User: A tyrosine stands out on a helical stretch of my target, a YCII-related domain-containing protein from Actinomycetes. How does my nanobody meet that site?
Target: MFVVLLHYTAPESEIDMRLVDHYEWISRHYDAGDFIAAGQQHPREGAVIIARAMPRLRLDAILATDPFVLHRLARYEVIEFRALRTIPELAKYADPLTVPS
Starting nanobody: EVQLVESGGGVVQPGGSLRLSCAASGFALSSYLSYWYRQAAGIERELIASIMPDGRTSYVDSVKGRFTISRDNSENTMYLQMNSLRAEDTGLYYCAAFLLGRSGGILSYWGQGTLVTVSS

Predicted structure:
């Protein structure tokens, strides 16, 4: 799974003018099953996206299409983690526990 | 039952003024991201102004200083005051309201549009 931190790099007024385009982008990736959760940071300095496991290059390609990135209003930080434990409602996103490495 | 209705469009001379209204019914406009768009013939609809639930406003450079967006919560109506109108402001003006749904969808409502013609 991934934790994606979106950091705003532009004034609030420029963010507000692109919010709907960003929300439409979020909704497409929810419908595609790429994103599990998303929300605004508190305080309002950016957003957080929880993404399901995928090749890192695919995630980077998805994030590159965010209207905030296309208009140079934000940058991403990506943290990959193995979802070794989840609550039952999220079990389908968990990584296998028994893989030797 | 849920709708946005624009009014106030018309024909005006260059340098003139118009005030557009966008009346909402079936939902509280103050809870939504609210926008004015315009569309000239043969081109893509463009966003021109926004008002946020907390009252913050934003404008594109081409209208900044000439147009003012506002909202009257008691009338559930938002407005666009257009001053110093130019020929390039001619177009169909739409209001729109958006809310991000908890399940990731977007609730969106659009008016039918009101025509503004700036001609000498």
């Amino acid at each position: 799974m991934f934790v994606v931190l979106l950091h705003y790099t532009a004034p609030e007024s420029e963010i507000d003018m692109r919010l709907v385009d960003h929300y439409e982008w979020i909704s497409r990736h929810y419908d595609a099953g790429d994103f599990i959760a998303a929300g605004q940071q508190h305080p309002r300095e950016g957003a957080v996206i929880i993404a399901r496991a995928m090749p890192r290059l695919r995630l980077d390609a998805i994030l590159a299409t965010d209207p905030f990135v296309l208009h140079r209003l934000a940058r991403y930080e990506v943290i990959e983690f193995r979802a070794l434990r989840t609550i039952p409602e999220l079990a389908k996103y968990a990584d296998p526990l028994t893989v030797p490495s | 039952e849920v709708q946005l209705v624009e009014s106030g469009g018309g024909v005006v001379q260059p340098g003139g003024s118009l005030r557009l209204s966008c009346a909402a019914s079936g939902f509280a406009l103050s809870s939504y991201l609210s926008y004015w768009y315009r569309q000239a013939a043969g081109i893509e609809r463009e966003l021109i102004a926004s008002i946020m639930p907390d009252g913050r406003t934003s404008y594109v450079d081409s209208v900044k200083g000439r147009f003012t967006i506002s909202r009257d919560n008691s009338e559930n109506t938002m407005y666009l005051q257009m001053n110093s109108l130019r020929a390039e402001d001619t177009g169909l003006y739409y209001c729109a309201a958006f809310l991000l749904g908890r399940s990731g969808g977007i609730l969106s409502y659009w008016g039918q549009g009101t025509l503004v013609t700036v001609s000498s």

Expert: The structures here are modeled, so every effect on binding is a prediction rather than a measurement. Numbering runs sequentially along each chain, not by an antibody scheme.

That tyrosine, target Y23, touches binder L33, L100 and I106, while L33 also reaches target L19 and I106 reaches target E24. Binder Y35 and F98 cover target V20, and Y35 hydrogen-bonds to the backbone of target D16. Binder M52 rests against D16, and binder R56 forms salt bridges with target E12 and D16, near the like-charged target R44. Binder L47 and S58 meet target M17, with S58 also hydrogen-bonding to the backbone of target S13.

Each round is compared with the reference, the best design so far.

User: What does L to M at position 100, in CDR3, do?

Expert: It is predicted to be helpful, and M100 enters the reference. Leucine touches only target Y23, whereas methionine also reaches I26 and Y30. Its longer, flexible side chain probably covers more of this nonpolar surface.

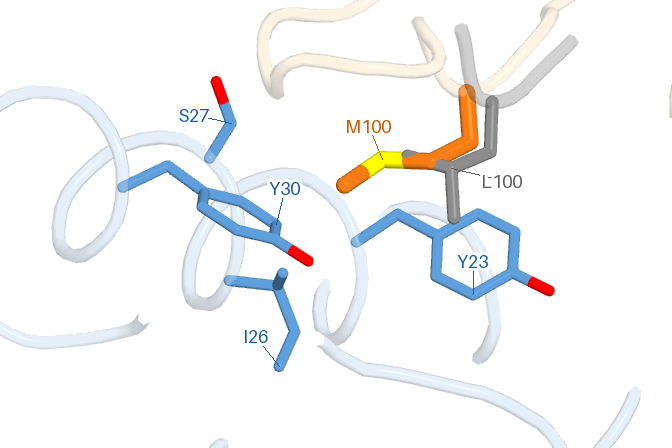
L to M at position 100 beside target Y23, I26, S27 and Y30, with the old side chain gray, the new one orange and target residues blue. In every panel, a dashed line is a polar contact in that particular model; only those that persist from model to model count as bonds in the text.

User: What about S to T at position 58 with Y to K at position 59, in CDR2?

Expert: Predicted binding is reduced, so the reference stands. Threonine lies against target S13 and M17 as serine does, while lysine loses the tyrosine's faint contact with M17. Either the added branch or the lost ring could be responsible.

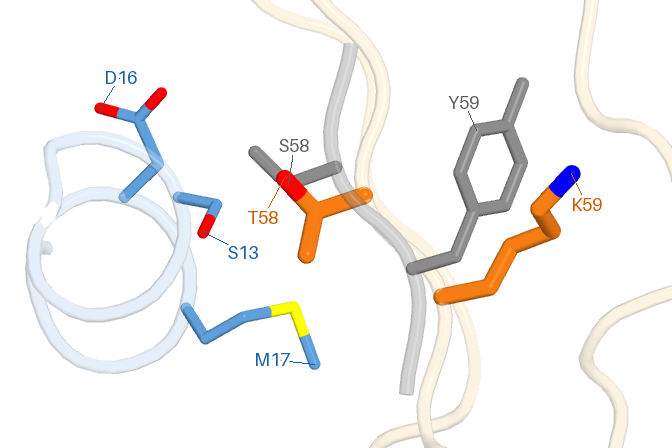
S to T at position 58 and Y to K at position 59, near target S13, D16 and M17.

User: And S to Y at position 58 alone?

Expert: This mutation is predicted to be very harmful. Serine fits against target S13 and M17, but the tyrosine variant cannot be placed reliably. The ring may be too large for that space.

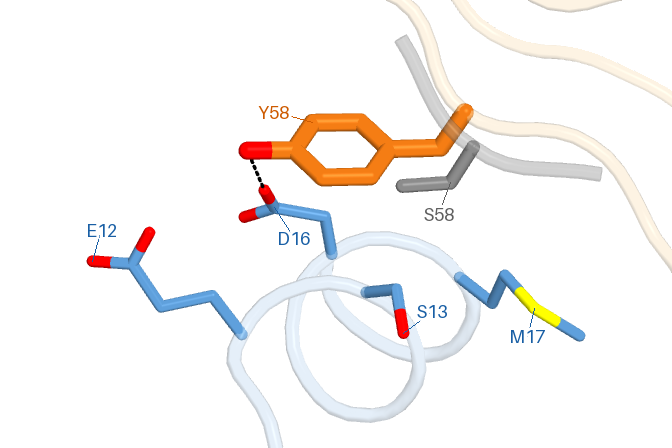
S to Y at position 58, with target E12, S13, D16 and M17.

User: How about M to R at position 52, in CDR2, with S to Y at position 103, in CDR3?

Expert: Predicted binding is sharply reduced. In the reference, M52 rests on target D16 and S103 grazes target Y30. Arginine might seem a natural partner for aspartate, but it could also repel binder R56. Without a dependable model of the variant, the cause stays open.

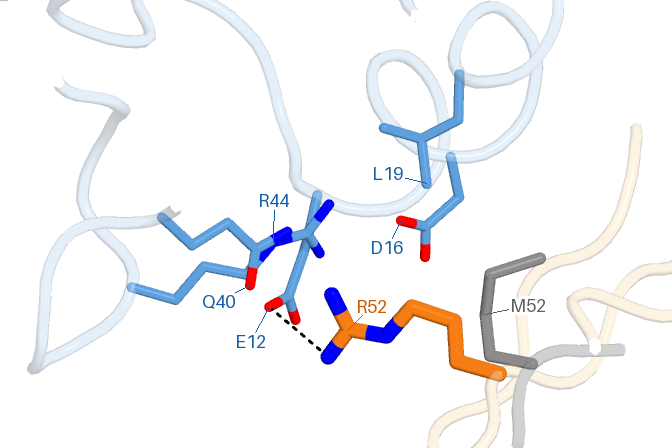
M to R at position 52, with target E12, D16, L19, Q40 and R44.

User: What follows from S to A at position 58 and S to T at position 103?

Expert: The pair is predicted to be harmless, but brings no gain and is not kept. Alanine preserves the contacts with target S13 and M17, and threonine gives up a glancing touch on target Y30. This suggests that smallness matters more than the hydroxyl at position 58.

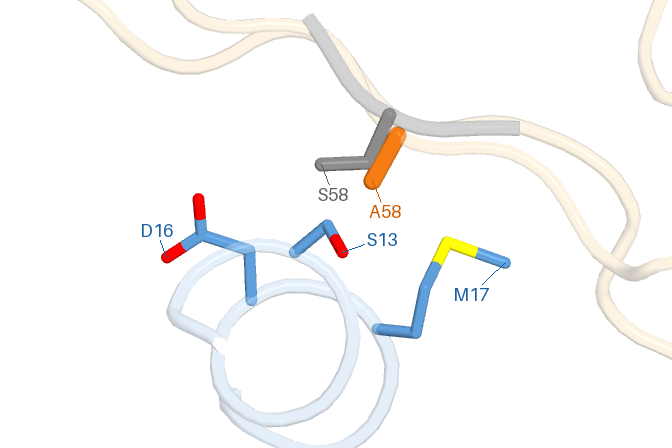
S to A at position 58, beside target S13, D16 and M17.

User: What about L to I at position 33, in CDR1, with I to L at position 106, in CDR3?

Expert: Predicted binding is improved, and both mutations carry forward. I33 keeps target L19 and Y23 and adds V20, while L106 retains target Y23 and E24. Binder Y35 gains a hydrogen bond to the V20 backbone, and binder M100 reaches target S27. Shifting the branch points seems to refine the fit, though this round cannot divide the credit.

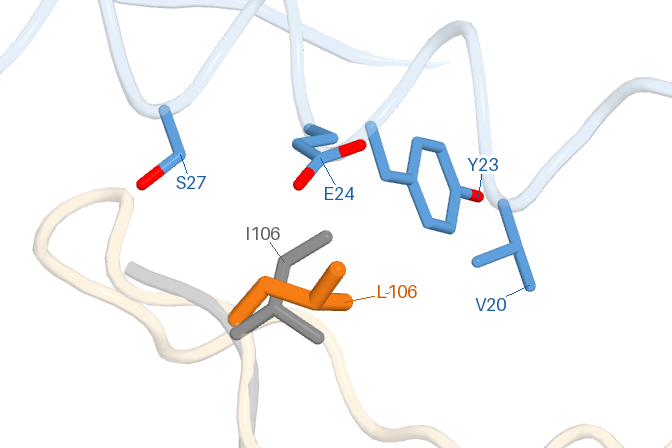
I to L at position 106, with target V20, Y23, E24 and S27.

User: And R to K at position 56, in CDR2, with L to S at position 106?

Expert: Together they are predicted to be very harmful, and no trustworthy complex emerges. Lysine keeps the charge but may not span target E12 and D16 as arginine's broad tip does. Serine removes most of the side chain lying against target Y23 and E24. Either loss could matter.

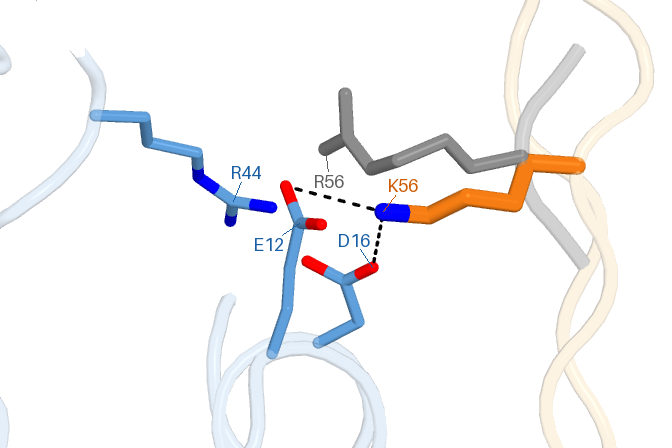
R to K at position 56, near target E12, D16 and R44.

User: What happens with G to L at position 101 and G to E at position 104, in CDR3?

Expert: The pair is predicted to be helpful and joins the reference. Neither new residue holds a lasting target contact, the glycine at 104 only brushes target Y30, and binder M100 loses target I26 and S27. The contacts do not explain the gain, although replacing flexible glycines might restrain the loop.

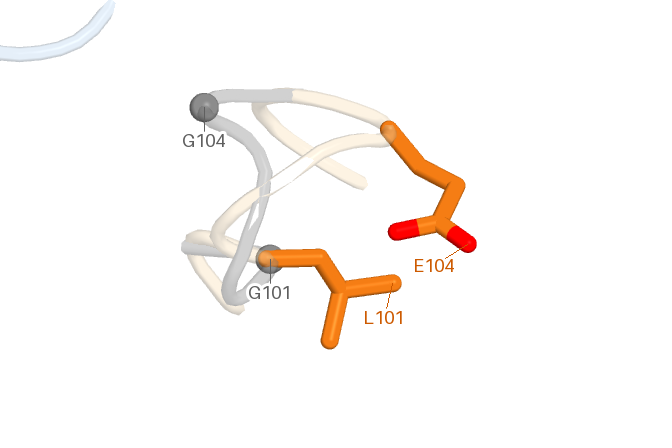
G to L at position 101 and G to E at position 104, with the old binder laid onto the new pose and no target residue close enough to draw.

User: What does L to I at position 106 do in this background?

Expert: Predicted binding is greatly reduced, so leucine stays. Both isomers touch target Y23 and E24, so the contacts offer no explanation. Isoleucine, present in the starting design, branches nearer the backbone and may fit poorly with the altered loops.

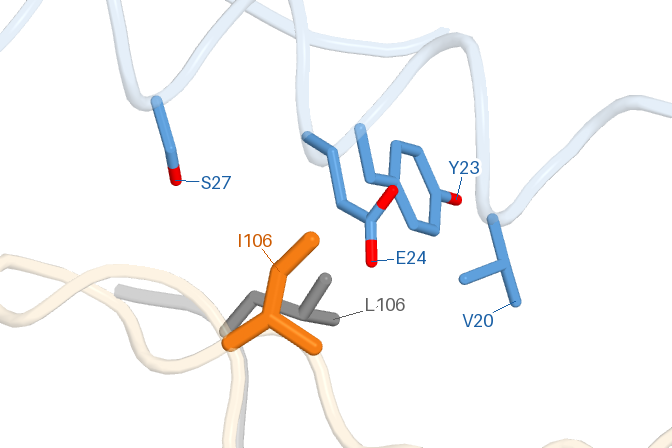
L to I at position 106, beside target V20, Y23, E24 and S27.

User: How about S to R at position 50, in CDR2, with R to G at position 56?

Expert: This round is predicted to be very harmful, with no reliable bound arrangement. Glycine cannot make R56's salt bridges to target E12 and D16. An arginine at position 50, where serine just grazes target D16 and M17, apparently fails to compensate and may itself crowd the interface.

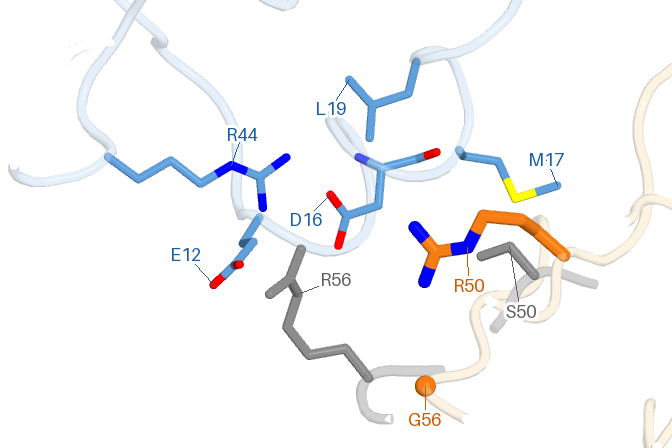
S to R at position 50 and R to G at position 56, with target E12, D16, M17, L19 and R44.

User: And I to V at position 33 with S to I at position 58?

Expert: Predicted binding is strongly reduced, and the variant's placement is uncertain. Valine shortens the side chain touching target L19, V20 and Y23. Isoleucine adds bulk at position 58 and cannot supply serine's hydrogen bond to the target S13 backbone. Both could contribute.

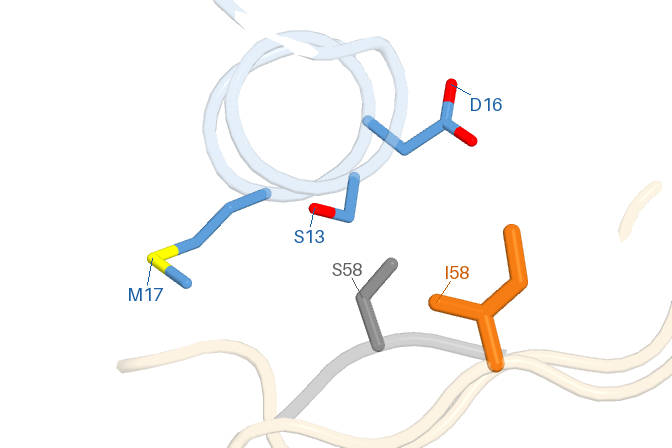
S to I at position 58, near target S13, D16 and M17.

User: What about S to M at position 58 with L to K at position 106?

Expert: These mutations are predicted to be very harmful and leave no convincing pose. Methionine needs more room than serine beside target S13 and M17. Lysine could in principle pair with target E24, but may replace leucine poorly against target Y23. Their effects cannot be separated.

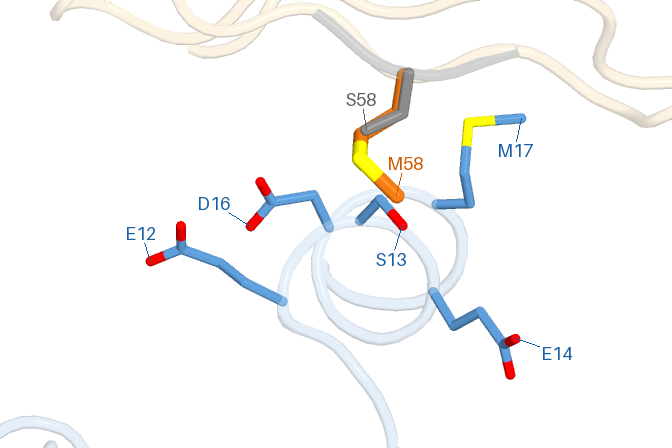
S to M at position 58, with the variant laid onto the earlier design's pose beside target E12, S13, E14, D16 and M17.

User: What comes of Y to R at position 35, in CDR1, with S to H at position 58?

Expert: Predicted binding is reduced. Arginine still touches target V20 and bonds to the D16 backbone, but a backbone hydrogen bond moves from V20 to M17. Histidine trades serine's bond to target S13 for one to D16, and binder I33 loses target Y23. The new polar contacts seem not to repay the disturbed fit.

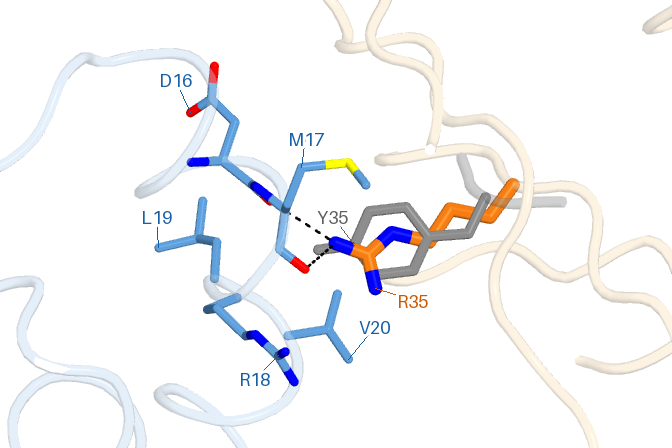
Y to R at position 35, with target D16, M17, R18, L19 and V20.

User: How about S to Y at position 50 with F to I at position 98, in CDR3?

Expert: The combination is predicted to be very harmful, and its contacts cannot be read with confidence. It introduces a ring where serine lightly meets target D16 and M17, and removes one from against target V20. This round alone cannot assign the blame.

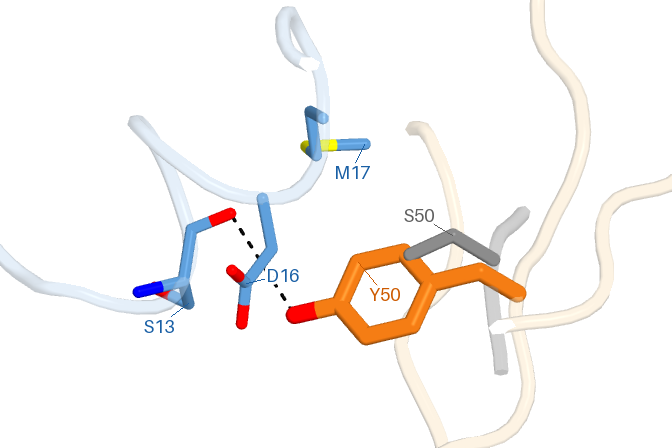
S to Y at position 50, beside target S13, D16 and M17.

User: And S to Y at position 50 by itself?

Expert: Predicted binding is again greatly reduced, with no credible complex. Tyrosine here is sufficient for the drop, which leaves the effect of isoleucine at 98 unknown. Serine's light contact with target D16 and M17 probably conceals a tight space.

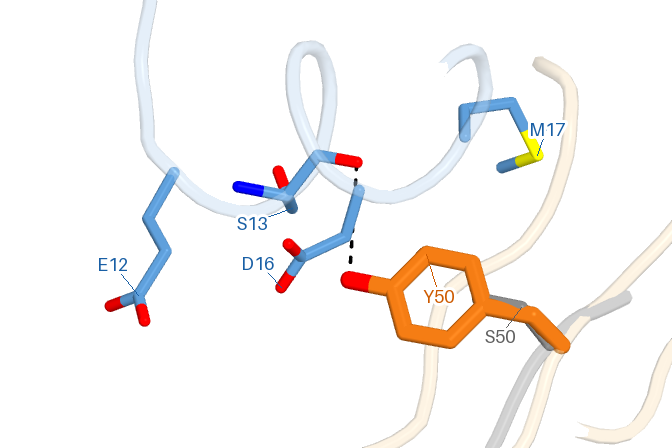
S to Y at position 50, with target E12, S13, D16 and M17.

User: What about S to T at position 34, in CDR1, with M to K at position 52?

Expert: The pair is predicted to be very harmful, and the binder finds no dependable placement. S34 has no persistent target contact, while M52 lies against target D16. Both rounds with a positive charge at 52 fare badly, hinting that neutral packing suits it, but neither isolates that mutation.

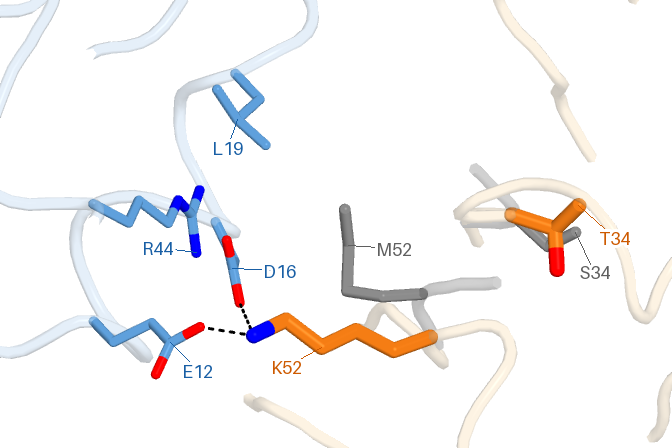
M to K at position 52 and S to T at position 34, with target E12, D16, L19 and R44.

User: And I to M at position 33 with S to N at position 103?

Expert: Predicted binding is sharply reduced, so the reference holds. Methionine keeps target L19 and Y23 but loses V20, and binder Y35 loses its hydrogen bond to the V20 backbone. Neither residue at 103 steadily touches the target, making position 33 the likelier, though unproven, cause.

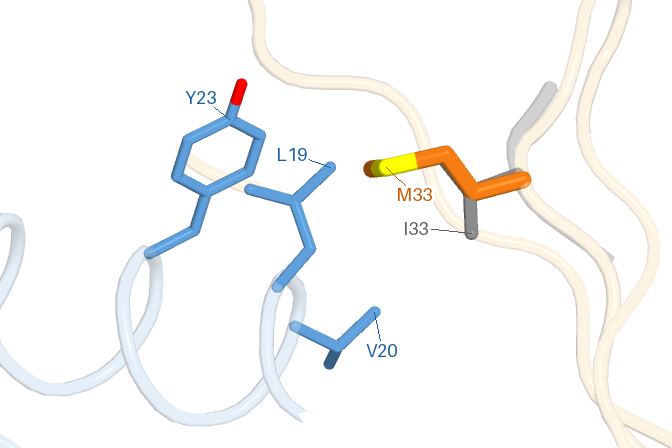
I to M at position 33, beside target L19, V20 and Y23.

User: Which design comes out best overall?

Expert: The one carrying I33, M100, L101, E104 and L106. Its predicted binding is greatly improved over the start, and its interface is modeled with confidence.
Its sequence: EVQLVESGGGVVQPGGSLRLSCAASGFALSSYISYWYRQAAGIERELIASIMPDGRTSYVDSVKGRFTISRDNSENTMYLQMNSLRAEDTGLYYCAAFLMLRSEGLLSYWGQGTLVTVSS

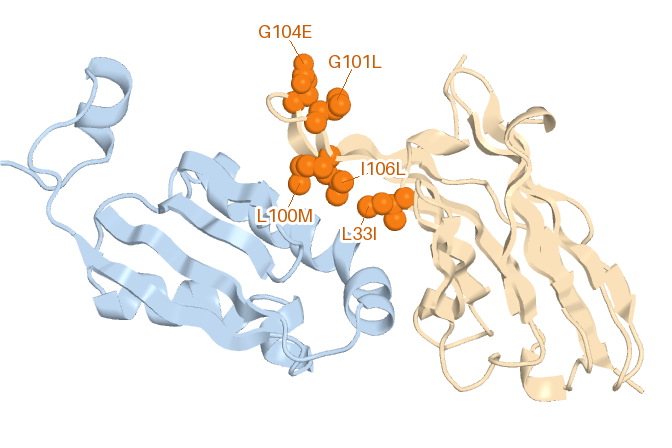
The whole final complex, with the target pale blue, the binder pale orange and side chains that differ from the start as orange spheres.

User: What does this target want from a binder?

Expert: The predictions favor closely fitted hydrophobic side chains over target L19, V20 and Y23, supplied by binder I33, F98, M100 and L106. Shape matters, since even an isomer at 106 is costly. Binder Y35 adds hydrogen bonds to the target backbone, L47 covers target M17, M52 packs against target D16, and R56 pairs with target E12 and D16. Binder L101 and E104 are favored as a pair, without steady target contact.

The models also favor small residues at binder positions 50 and 58: serine at 50, and serine or alanine at 58. Avoid bulk there, especially tyrosine. Less certainly, because the evidence comes from paired mutations, avoid positive charge at 52, polar residues at 106, and replacing I33, Y35 or R56.